Client: The target is bacterial DNA polymerase III of the PolC type, possibly a single domain of it: MTDKSDINFIAIDFETATSKRASICEVGICVIRHGEIAETRSWLVRPEDNRYQYWNIKVHGIRPHDTEDAPDFRQVWEEIERTYLDEFDTFVAHNVPFDRSCLQHSAELYRIHLPELKWICSLQMARKIYSFGCNSLDYLCEQLGIEQRTHHRAGDDAEMCARLYLREINDMANNQNNRKL

My starting nanobody, numbered sequentially along the chain, is: QVQLVESGGGLVQAGDSLRLSCAASGRTFSVHAMGWFRQALGKEREFVAVINRYGDRTYYTDSVKGRFTISRDNAKNTVYLQMNSLKPEDTAVYYCARLGDSFRGYGDPGDAVDYWGQGTQVTVSS

Co-folded model of the target and the binder:
Amino acid sequence: MTDKSDINFIAIDFETATSKRASICEVGICVIRHGEIAETRSWLVRPEDNRYQYWNIKVHGIRPHDTEDAPDFRQVWEEIERTYLDEFDTFVAHNVPFDRSCLQHSAELYRIHLPELKWICSLQMARKIYSFGCNSLDYLCEQLGIEQRTHHRAGDDAEMCARLYLREINDMANNQNNRKL
Amino acid sequence: QVQLVESGGGLVQAGDSLRLSCAASGRTFSVHAMGWFRQALGKEREFVAVINRYGDRTYYTDSVKGRFTISRDNAKNTVYLQMNSLKPEDTAVYYCARLGDSFRGYGDPGDAVDYWGQGTQVTVSS
């Protein structure tokens, strides 16, 4: 079993306003310090031109009205970087190719210099260690008995991702010992 | 291996209704979102409708909203597309699709498809 003092990361989730990866309209994080939840936060983000596709709105519920006065991604990222990235260098996401691409494209759009970050994918880990046949975040949490939030804010999804990854670390250790799920 | 088999296509008149069915093999139908796509002659395949694994959330492309209804019966491993008030512009091959576990519920659903059906032709004459 991994020493909890060595388990330090930020689980992160982005919601997007359109099909463009740079169209982040909400950021959620869950900070894990020494294997425990230290903080869960969400920020609404004004996407470029405050433009939304209808079905994105239908899925996550964030509308142009909700973000017309919100800070842009540069402002939100600067707060995240200043607050957390001296201490943390590891992001966890459920399907890293999506979230990493959202960050990379947003950094290009807003001319942000990104620090070197490590990315861990809880979806890929689930595919390696479980045999459920589907590894979507909500389904995995349901199958593993992890509390699911009904608010569906990005911070809630980030917290679910953090709890999932913590469980995956434990289950991986058990699988190495007895070849379980 | 998952197989998706569409049925219910055919030739109809404008204004008619038609119901497509998609039978899925394999043991994980009930845990995946499902969708319908279509491809008209000479055009790229386009999204029509998506339904989540529970059947309680549905999404439609703009041109079919209010006319088409996607539904599913997880006990029968079947997804349906009820198509009302059909127009000649709806003429296409209709494909059933299973969305993989990376699907977020929005974005381009085509990028999340992990299995495609063989397709069924729908032709709407004026």

What is the site like?

Consultant: It includes the target's acidic D13, E15 and D99, a helical stretch around W55, and the G133 to S136 loop with R127, D138, Y139 and E142 nearby. Every structure and every gain, loss or unchanged result here is a computational estimate.

Client: What does Y to K at position 59, in CDR2, do?

Consultant: Predicted affinity falls, so the parent sequence stays. The tyrosine rests against the target's W55, K58 and V59, whereas the lysine design has no reliable placement. A positive charge probably suits this largely nonpolar patch poorly, especially beside K58.

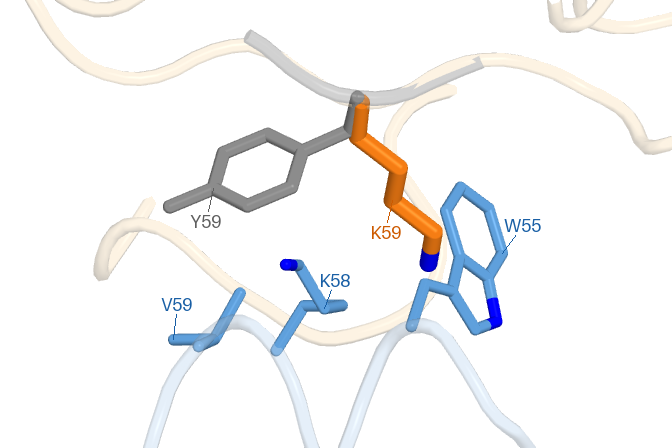
Y to K at position 59, overlaid on the earlier pose by target W55, K58 and V59, with the old side chain gray, the new orange and target residues blue. Here and below, any dashes link polar atoms that lie close in one sampled model; the description keeps to bonds found in a majority of the models.

Client: And D to E at position 101 with G to L at position 107, both in CDR3?

Consultant: The pair is predicted to be damaging and is dropped. D101 forms a salt bridge with target R127 and hydrogen bonds to N135, while G107 only grazes W55 and N56. Glutamate keeps the charge but may reach too far; with the new binding mode uncertain, either mutation could be responsible.

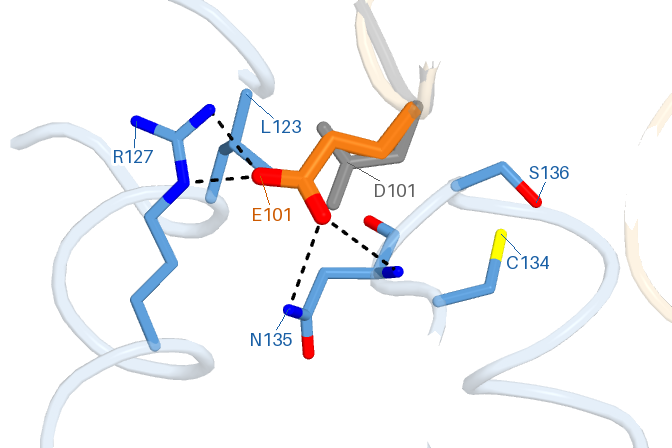
D to E at position 101, with target R127, C134, N135 and S136.

Client: What about G to T at position 107 alone?

Consultant: Predicted affinity falls sharply, and the parent sequence stands. No dependable complex emerges. Glycine's faint contacts don't explain this; CDR3 may need its backbone flexibility or small size.

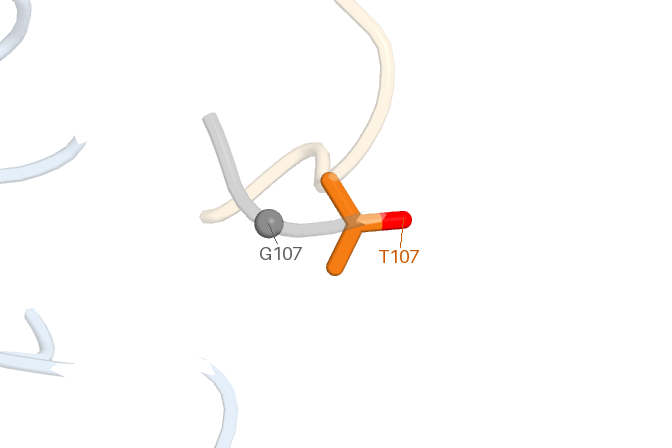
G to T at position 107, with no target residue near enough to draw.

Client: R to T at position 104, in CDR3?

Consultant: This design is predicted to bind more weakly and is set aside. Arginine forms salt bridges with target D13, E15 and D99, hydrogen bonds to the F14 backbone and lies against F98. The threonine design's placement is unclear, but a short, neutral side chain presumably cannot satisfy that acidic cluster.

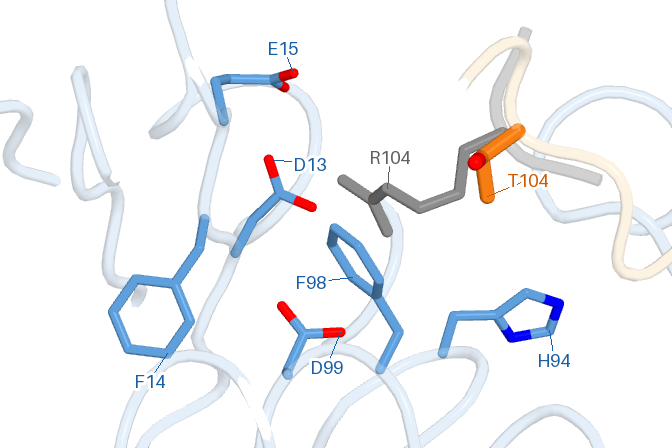
R to T at position 104, with target D13, F14, E15, F98 and D99.

Client: H to F at position 32, in CDR1?

Consultant: Predicted affinity rises, making this the parent sequence. Both rings lie against target C134, and the less polar phenylalanine may suit cysteine better. The gain comes despite binder T28 losing contact with G133 and binder Y54 losing its hydrogen bond to E142.

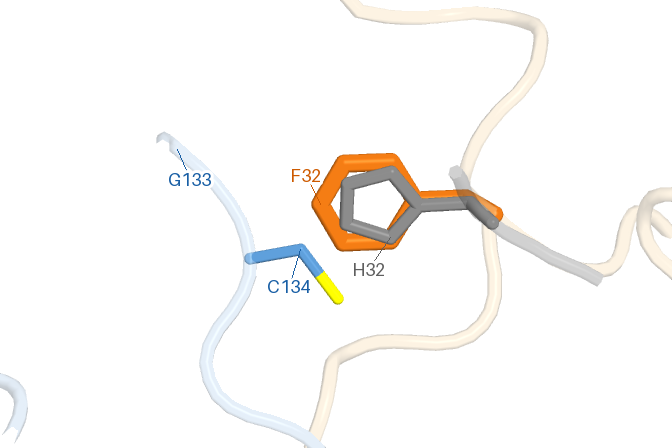
H to F at position 32, with target G133 and C134.

Client: S to G at position 102 with G to M at position 105, in CDR3?

Consultant: Together they are predicted to be very damaging and are discarded. S102 brushes target N95 and L123, and G105's backbone hydrogen bonds to W55. The new design finds no convincing orientation. Either mutation might alter the loop's shape.

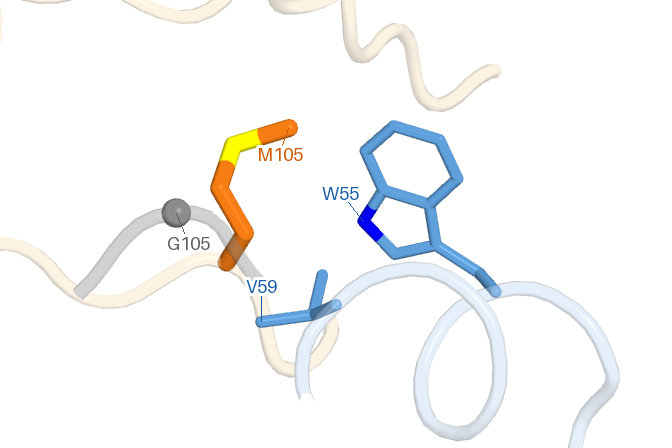
G to M at position 105, with target W55 and V59.

Client: D to V at position 101 with S to V at position 102?

Consultant: Predicted affinity falls steeply, so neither is kept. The resulting geometry is unreliable, but valine cannot replace aspartate's salt bridge with target R127 or its hydrogen bond to the N135 backbone. That is a plausible cause, though V102 may contribute.

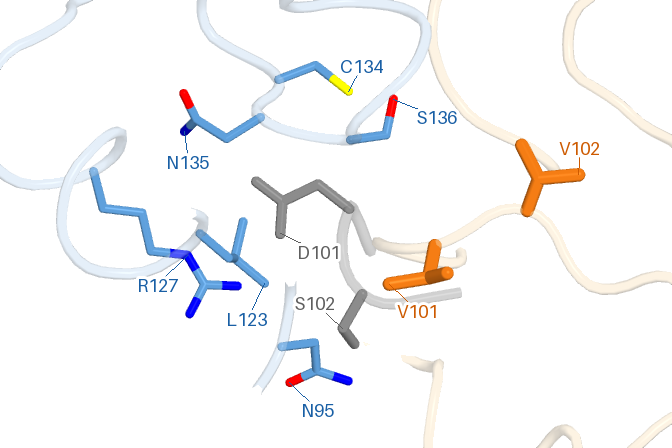
D to V at position 101 and S to V at position 102, overlaid on the earlier pose near target N95, R127 and N135.

Client: V to A at position 31, in CDR1, with Y to H at position 54, in CDR2?

Consultant: This design is predicted to bind much more tightly and becomes the parent sequence. Alanine keeps valine's contacts with target C134 and Y139. Binder Y54 only skims E142, and histidine makes no lasting contact. Binder R53 regains a salt bridge with D138. Smaller side chains may let these loops settle better, but neither mutation can be credited alone.

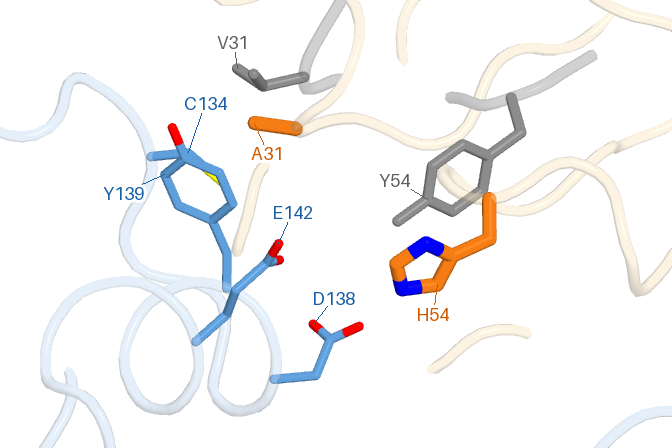
V to A at position 31 and Y to H at position 54, with target C134, D138, Y139 and E142.

Client: F to P at position 32 with G to M at position 107?

Consultant: Predicted affinity falls a long way, and the parent sequence remains. No trustworthy arrangement appears. Proline removes the ring lying against target G133 and C134, while methionine replaces a glycine that already looks sensitive.

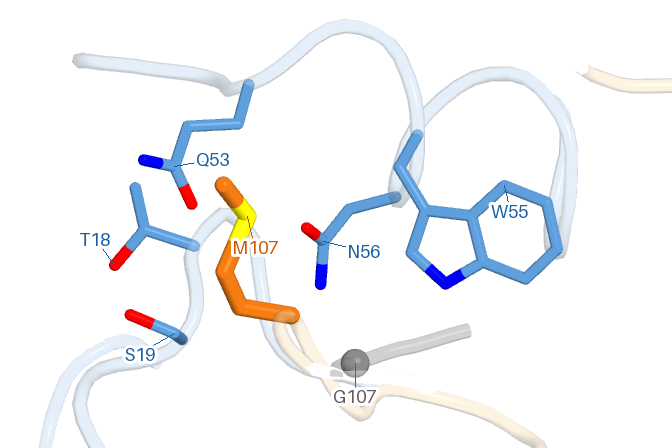
G to M at position 107, with target Q53, W55 and N56.

Client: R to T at position 57 with Y to V at position 59, in CDR2?

Consultant: The combination is predicted to be advantageous and is the new parent sequence. Arginine's hydrogen bonds to the backbone of target K58 and V59 give way to light contact from threonine. Binder V59 keeps the contacts with W55 and K58, trading target V59 for target Y54. A compact nonpolar residue seems sufficient here, and removing positive charge near K58 may help, though the two effects aren't separated.

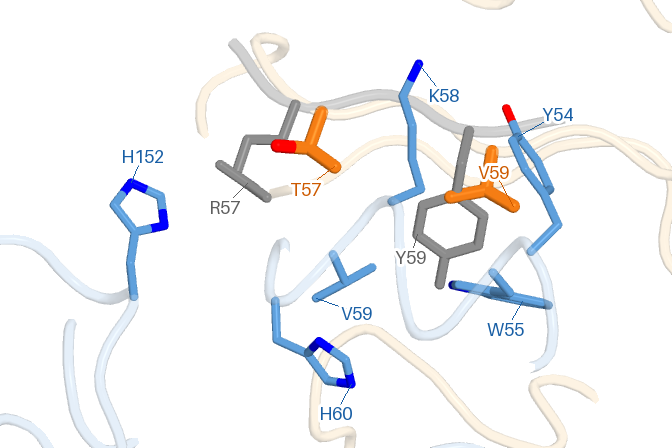
R to T at position 57 and Y to V at position 59, with target Y54, W55, K58 and V59.

Client: S to R at position 102 with G to P at position 105?

Consultant: Much weaker binding is predicted, so neither carries forward. Unlike the lightly touching serine, R102 forms salt bridges with target D13 and D99, but the binder shifts and R104 loses D13. Proline lies against W55 without glycine's backbone hydrogen bond. The arginines may be competing for one cluster, or proline may distort the loop.

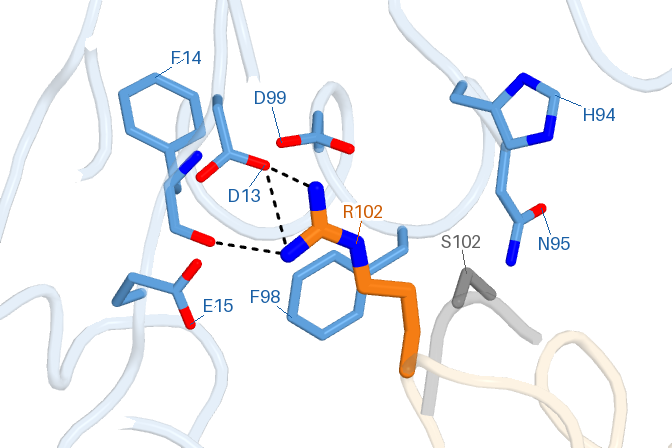
S to R at position 102, with the old binder overlaid on the new pose by target D13, E15 and D99.

Client: G to H at position 105 alone?

Consultant: Predicted affinity falls, leaving the parent sequence in place. Histidine gives up the backbone hydrogen bond to target W55 for a hydrogen bond to N95 and contact with F98. The binder moves and gains contacts elsewhere, but D101 loses R127 and C134, and R104 loses D13. The added bulk seems to displace more valuable interactions.

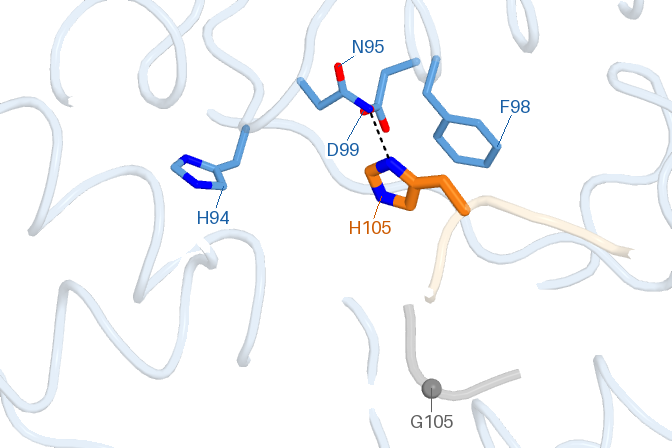
G to H at position 105, with the old binder overlaid on the new pose by target N95 and F98.

Client: D to G at position 101 with F to V at position 103, in CDR3?

Consultant: These are predicted to be highly damaging and are not retained. The binding mode is unresolved. F103 has only glancing contact with target W55, so losing aspartate's grip on R127 and N135 seems the likelier cause, though F103 could support the loop.

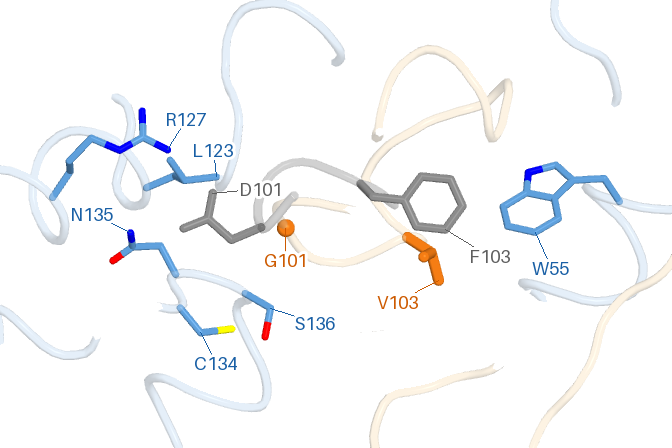
D to G at position 101 and F to V at position 103, with target W55, R127 and N135.

Client: S to D at position 102 with G to Y at position 105?

Consultant: The design is predicted to bind more weakly and is passed over. Aspartate, like serine, makes little contact. Tyrosine hydrogen bonds to target H94's backbone and leans on N95 and F98, but the binder shifts again: D101 leaves C134, R104 loses the F14 backbone, and binder K65 nears the like-charged K58. This echoes histidine at 105, although D102 may share the blame.

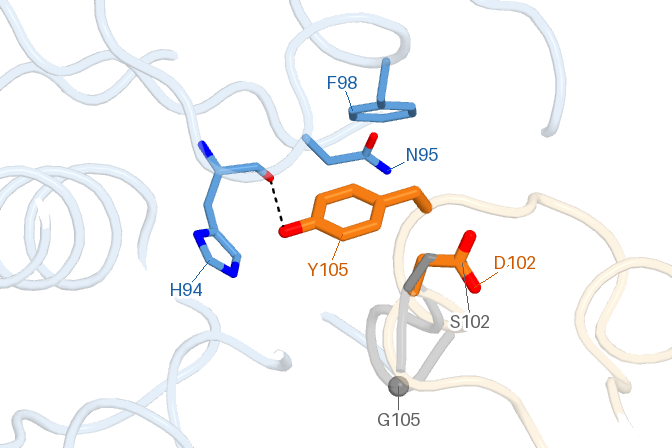
S to D at position 102 and G to Y at position 105, with the old binder overlaid on the new pose by target H94, N95 and F98.

Client: F to D at position 32 with G to K at position 107?

Consultant: Predicted affinity falls heavily, and the parent sequence is unchanged. The design cannot be placed with confidence. Aspartate puts a charge where a ring meets target C134, and lysine replaces the glycine near W55; either could hurt.

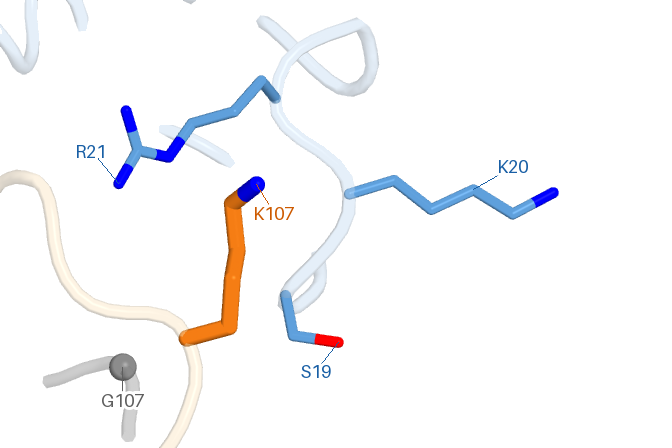
G to K at position 107, overlaid on the earlier pose by target S19, K20 and R21.

Client: Which design is best overall?

Consultant: The one carrying A31, F32, H54, T57 and V59. It is predicted to bind much more tightly than the start, with a confidently modelled interface: QVQLVESGGGLVQAGDSLRLSCAASGRTFSAFAMGWFRQALGKEREFVAVINRHGDTTVYTDSVKGRFTISRDNAKNTVYLQMNSLKPEDTAVYYCARLGDSFRGYGDPGDAVDYWGQGTQVTVSS

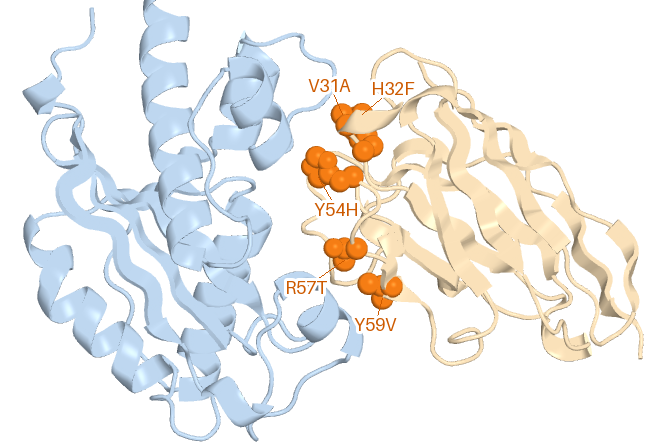
The final complex, with the target pale blue, the binder pale orange and side chains that differ from the start as orange spheres.

Client: What does this target want from a binder?

Consultant: The predictions favor an unchanged CDR3, with arginine at 104 for the target's D13, E15 and D99, aspartate at 101 for R127 and N135, and glycines at 105 and 107. Binder Y106 hydrogen bonds to E15 and the T16 backbone, and R53 pairs with D138 and E142, though neither is varied here.

Around that core they favor nonpolar contacts: alanine at 31 and phenylalanine at 32 against target C134, and valine at 59 joining binder F47, V50 and P109 against W55. They disfavor lysine at 59, side chains at either glycine, and new contacts that come at the expense of those made by D101 and R104.